The target is a DUF465 domain-containing protein from Pseudomonadota, possibly shown as just one domain. Its binding site is mostly helical, mixing nonpolar side chains with charged ones.

Target sequence: MRDKIDTECFREYAKLRELRINHRDLDDLIDRLSHDPLVDQLRIRRLKKRRLILKDMITRLESDIIPDLDA

Starting antibody Fv: VH: QVQLVQSGAEVKKPGSSVKVSCKASGGIAFIALYGWVRQAPGQGLEWVGSVIPFIGKANYARKFQGRVTITADKSSNIAYMELTSLRFEDTAVYYCARNDNESSSLLYEYLDERFNVWGQGTTVTVSS VL: QSALTQPPSASGSPGQSVTISCTGTYNDDDDDDDQSWYQQHAGKVPKLMIFEVSNRPSGVPDRFSGSKSGNTASLTVSGLQAEDEADYYCSSEDLDKDTYVFGGGTKLTVL

Residues are numbered sequentially along each chain, not by an antibody scheme. Binder residues carry HC (heavy chain) or LC (light chain), and all others belong to the target. Every structure and outcome here is a computed prediction rather than a laboratory measurement. Each step is compared with the baseline, the best design so far.

## Step 1: HC 30 and 99

HC p.Phe30Trp with HC p.Asn99Pro gives a better predicted binder, which becomes the baseline. The larger ring still lies against Lys15 and Leu19, and HC Leu111 gains Leu54. Neither residue at HC 99 steadily touches the target. Broader packing or a stiffer CDR-H3 could be responsible.

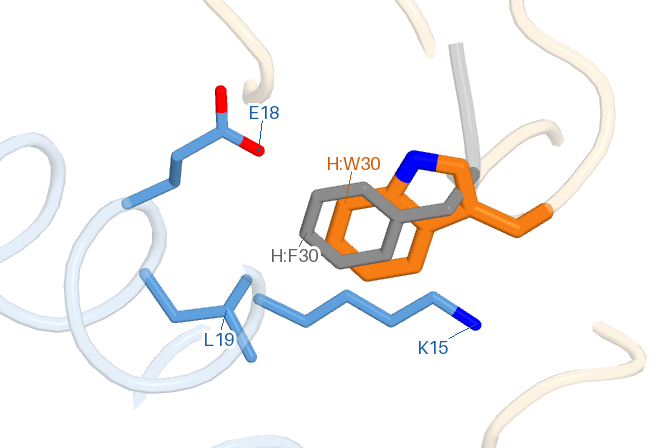
HC p.Phe30Trp near Lys15, Glu18 and Leu19, with the old side chain gray, the new one orange and target residues blue. Throughout, dashed lines are the polar contacts of just the one model drawn; the text counts only contacts that most of the models share.

## Step 2: HC 106 and 111

HC p.Leu106Ser with HC p.Leu111Trp is expected to be a far weaker binder. HC 106 only grazes Asn22 either way. The tryptophan keeps Ile53, Leu54 and Met57 and adds Arg50, but HC Phe54 loses Leu19. The extra bulk may disturb the fit.

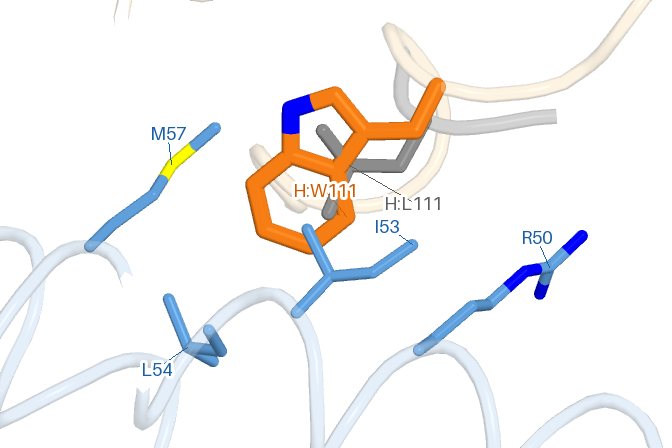
HC p.Leu111Trp with Arg50, Ile53, Leu54 and Met57.

## Step 3: HC 108 and LC 31

The predicted effect of HC p.Tyr108Gln with LC p.Asp31Thr is strongly negative. In the baseline, the tyrosine rests against Leu26, Arg50 and Leu54, and the aspartate forms a salt bridge with Arg45. The variant cannot be placed reliably, so either loss may matter.

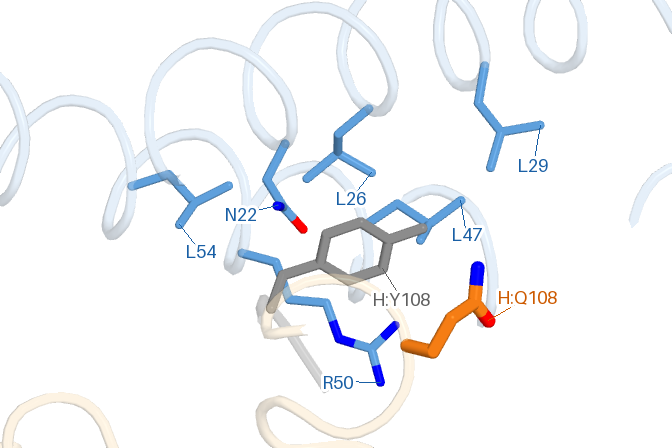
HC p.Tyr108Gln overlaid on the baseline pose, near Leu26, Arg50 and Leu54.

## Step 4: HC 30 and 107

HC p.Trp30Phe and HC p.Leu107Ile make a poorer predicted binder. The restored phenylalanine does not hold Lys15 and Leu19. The isoleucine keeps Glu18 and the backbone hydrogen bond to Asn22, adding Leu19 and Leu54. This suggests a cost at HC 30, though the substitution is not isolated.

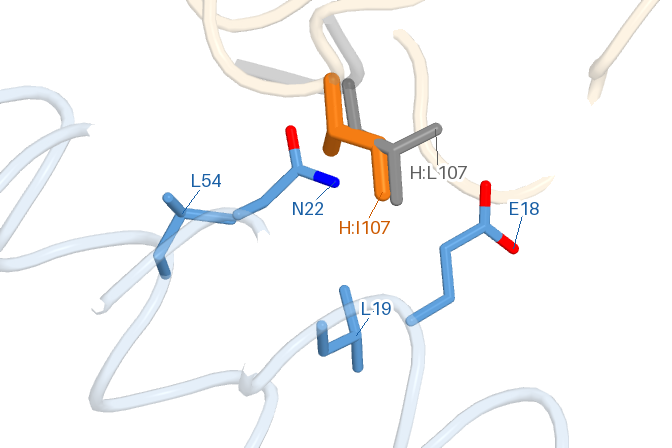
HC p.Leu107Ile with Glu18, Leu19, Asn22 and Leu54.

## Step 5: HC 55 and 112

With HC p.Ile55Gln and HC p.Asp112Gln, the predicted effect is neutral, and the baseline stays. HC 55 trades packing on Asp56, Met57 and Arg60 for Ile53 and a hydrogen bond to Asp56, keeping its backbone bond to Arg60. HC 112 still touches Arg50 without a salt bridge. Gains and losses may cancel.

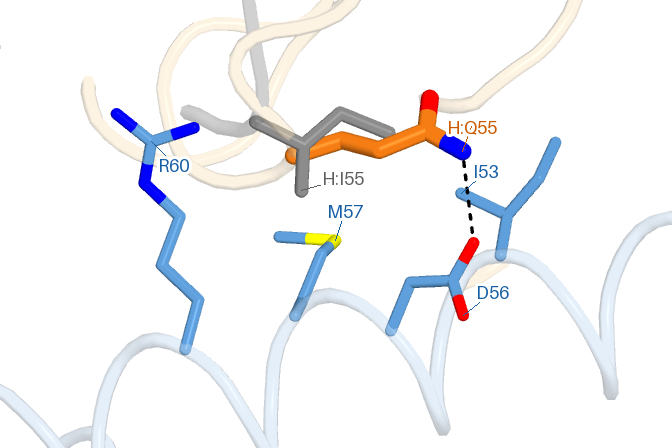
HC p.Ile55Gln with Ile53, Asp56, Met57 and Arg60.

## Step 6: HC 54 and 56

Combining HC p.Phe54Leu with HC p.Gly56Asp is expected to give a stronger binder, and both are carried forward. The leucine keeps Met57 but gives up Leu19 and Leu61. The aspartate pairs with Arg60, where glycine made no steady contact. That bridge plausibly outweighs both the reduced packing and the approach of positive HC Lys74 to Arg60.

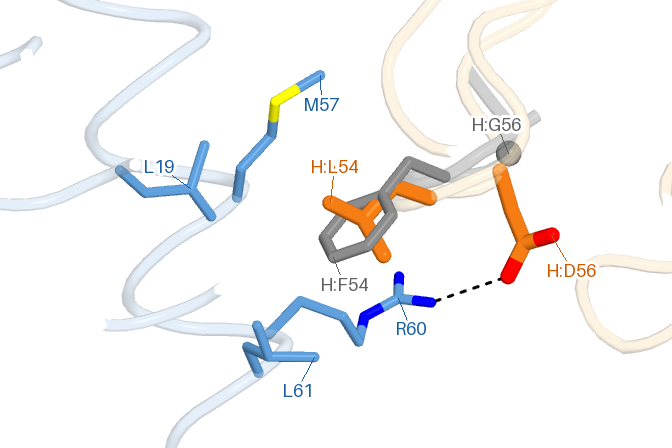
HC p.Phe54Leu and HC p.Gly56Asp with Leu19, Met57, Arg60 and Leu61.

## Step 7: HC 106 and LC 96

HC p.Leu106Asn plus LC p.Asp96Ala leaves predicted binding about the same, and neither is kept. HC 106 remains marginal at Asn22, while alanine forfeits the salt bridge to Arg45. That bridge appears dispensable here.

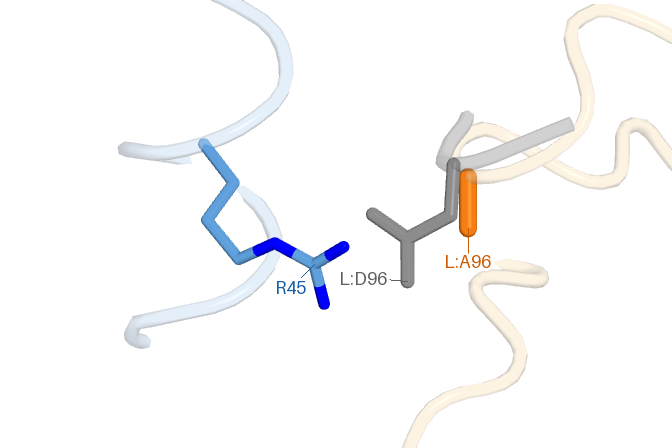
LC p.Asp96Ala beside Arg45.

## Step 8: HC 108 and LC 30

Pairing HC p.Tyr108Gln with LC p.Asp30Leu yields a much poorer predicted binder. Glutamine reaches Leu26 and Arg50 but not Leu54, which HC Leu111 also loses. LC 30 gives up only a faint touch on Leu42. As in step 3, the missing aromatic ring is a likely cause.

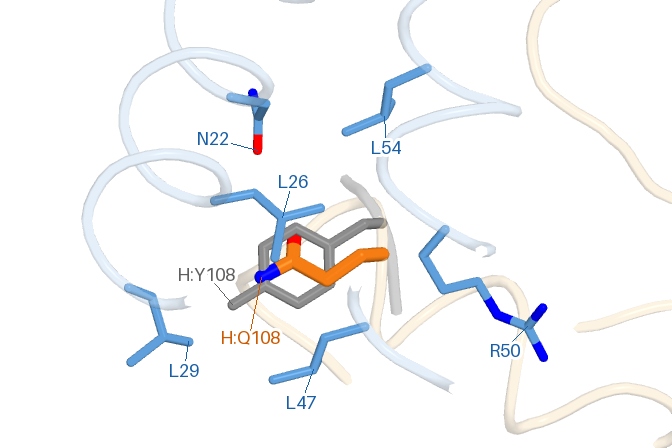
HC p.Tyr108Gln with Leu26, Arg50 and Leu54.

## Step 9: HC 54 and LC 32

For HC p.Leu54Trp with LC p.Asp32Ser, the predicted effect is negative. Tryptophan adds Leu61 to its Met57 contact, and LC 32 brushes Leu42 as before. LC Asp33 moves near Asp40, a possible repulsion, but the contacts offer no firm explanation.

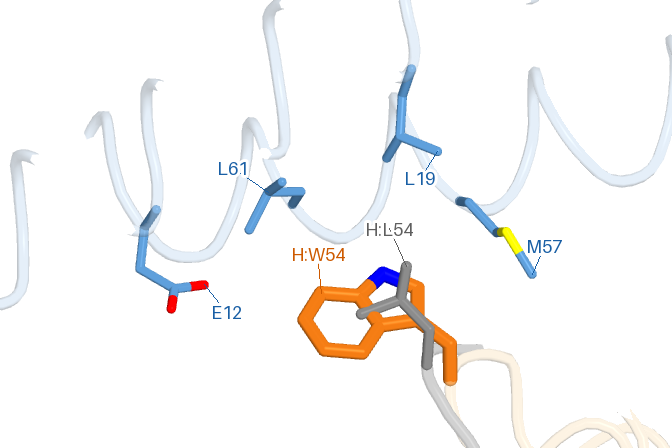
HC p.Leu54Trp with Leu19, Met57 and Leu61.

## Step 10: HC 54 and 108

HC p.Leu54Gly with HC p.Tyr108Gln is expected to be a much weaker binder. The substitutions remove the leucine that covers Met57 and the ring that spans Leu26, Arg50 and Leu54. No dependable pose emerges, perhaps because too little nonpolar surface remains.

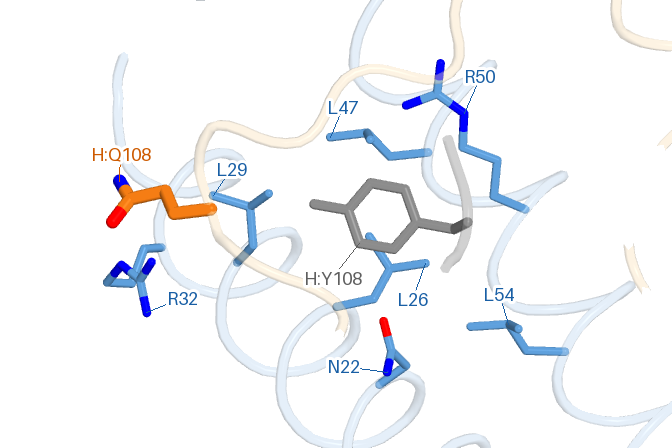
HC p.Tyr108Gln overlaid on the baseline pose, near Leu26, Leu47, Arg50 and Leu54.

## Step 11: HC 31 and LC 93

Together, HC p.Ile31Glu and LC p.Glu93Ile have a large negative predicted effect. HC 31 leaves Met57 for a salt bridge with Lys15, LC 93 loses its bridge to Lys49, and HC Trp30 exchanges Leu19 for Leu61. The new charge pair apparently cannot repay these losses.

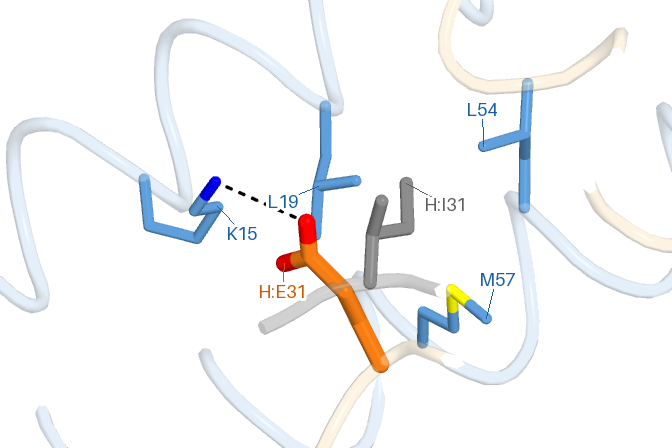
HC p.Ile31Glu with Lys15, Leu19, Leu54 and Met57.

## Step 12: HC 55 and 56

HC p.Ile55Met with HC p.Asp56His is a poorer predicted binder. Methionine adds Ile53 but loses the backbone hydrogen bond to Arg60, and histidine only skims the arginine that aspartate bridged. A looser hold on Arg60 is the simplest reading.

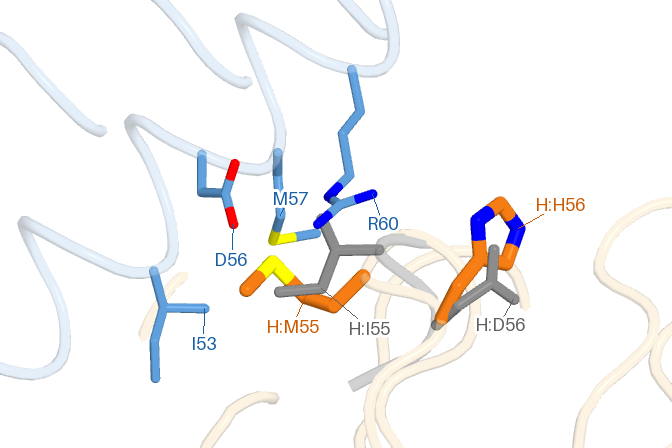
HC p.Ile55Met and HC p.Asp56His with Ile53, Asp56, Met57 and Arg60.

## Step 13: HC 54 and 108

The variant with HC p.Leu54Gly and HC p.Tyr108Arg is expected to be a far weaker binder. The pose shifts, leaving glycine scarcely in contact with Met57, and HC Leu107 loses its hydrogen bond to Asn22. The new arginine abandons Leu26 and Leu54 and only grazes Arg50, whose like charge may repel it.

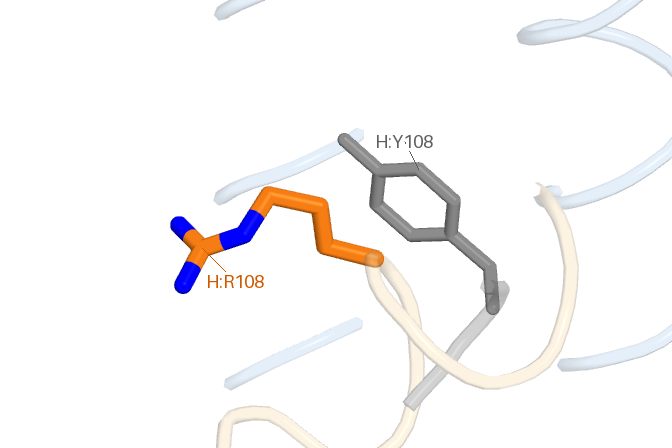
HC p.Tyr108Arg, with the baseline binder overlaid on the variant's pose and no target residue near enough to draw.

## Step 14: HC 108 and 111

HC p.Tyr108Val and HC p.Leu111Val produce a far poorer predicted binder. The antibody repositions, with HC 108 making no steady contact and HC 111 leaving Ile53, Leu54 and Met57 to brush Arg43. Valine is nonpolar, but probably too short to preserve this packing.

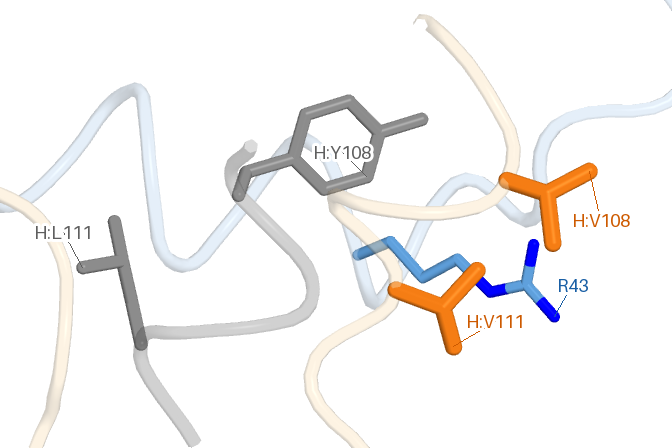
HC p.Tyr108Val and HC p.Leu111Val near Arg43, with the baseline binder overlaid on the variant's pose.

## Step 15: HC 28 and 31

The predicted effect of HC p.Ile28Arg with HC p.Ile31Val is positive, and both enter the baseline. Arginine forms a salt bridge with Glu18 from a position that had no steady contact. Valine retains Met57, and HC Leu107 gains Leu19. The benefit may come from adding a charge pair while preserving nonpolar packing.

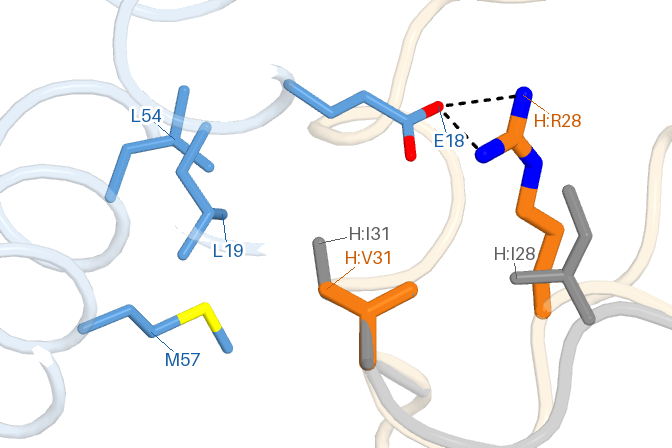
HC p.Ile31Val and HC p.Ile28Arg with Glu18, Leu19, Leu54 and Met57.

## Step 16: HC 107 and 108

HC p.Leu107Thr with HC p.Tyr108Glu is expected to be a weaker binder. Threonine loses Glu18 and Leu19 but reaches Leu26, while HC Leu106 takes over the backbone hydrogen bond to Asn22. Glutamate replaces the ring's packing on Leu26, Leu47, Arg50 and Leu54 with a backbone hydrogen bond to Arg50, seemingly an inadequate exchange.

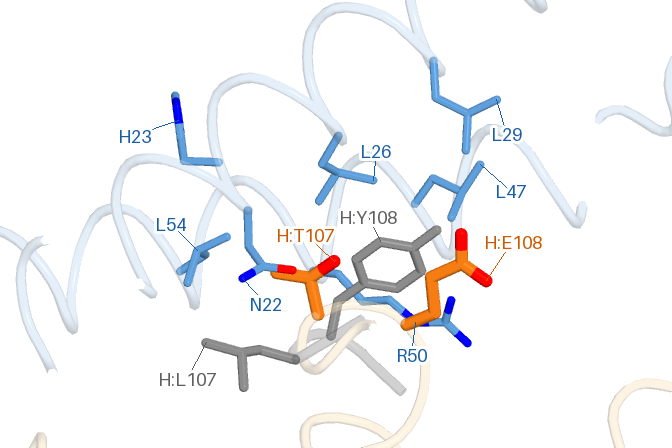
HC p.Leu107Thr and HC p.Tyr108Glu with Asn22, Leu26, Leu47, Arg50 and Leu54.

## What the target wants

The best design comes from step 15 and is a far better predicted binder than the start, with a confidently modelled interface. It carries HC Arg28, Trp30, Val31, Leu54, Asp56 and Pro99.

Final sequence: VH: QVQLVQSGAEVKKPGSSVKVSCKASGGRAWVALYGWVRQAPGQGLEWVGSVIPLIDKANYARKFQGRVTITADKSSNIAYMELTSLRFEDTAVYYCARPDNESSSLLYEYLDERFNVWGQGTTVTVSS VL: QSALTQPPSASGSPGQSVTISCTGTYNDDDDDDDQSWYQQHAGKVPKLMIFEVSNRPSGVPDRFSGSKSGNTASLTVSGLQAEDEADYYCSSEDLDKDTYVFGGGTKLTVL

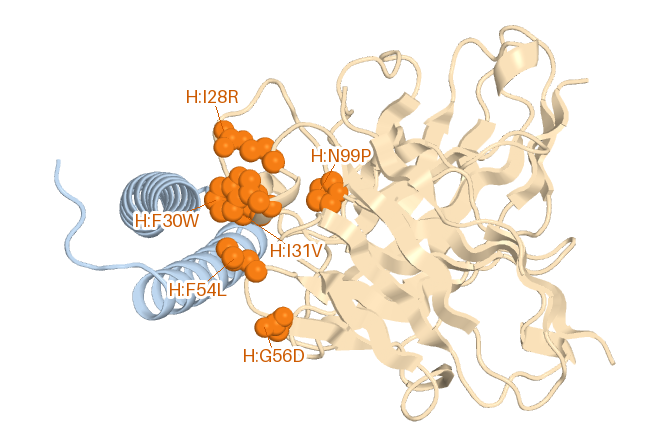
The final complex, with the target pale blue, the binder pale orange and side chains that differ from the start as orange spheres.

Since substitutions come in pairs, individual roles remain inferences. The predictions favor a nonpolar center, with HC Tyr108 against Leu26, Leu47, Arg50 and Leu54, and HC Leu111 against Ile53, Leu54 and Met57. Around it, they favor tryptophan at HC 30 over Lys15 and Leu19, leucine at HC 107 beside Asn22, and aliphatic side chains at HC 31 and 54 on Met57.

At the rim, they favor complementary charges: HC Arg28 facing Glu18, and light-chain acids such as LC Glu93 facing Arg46 and Lys49. HC Asp56 also arrives in an improved design, although its bridge to Arg60 is not evident in the final model.

The predictions argue against replacing HC Tyr108, as every variant that does so fares worse. They also discourage enlarging or shortening HC Leu111, giving up the hold on Arg60, and trading nonpolar packing for a new charge.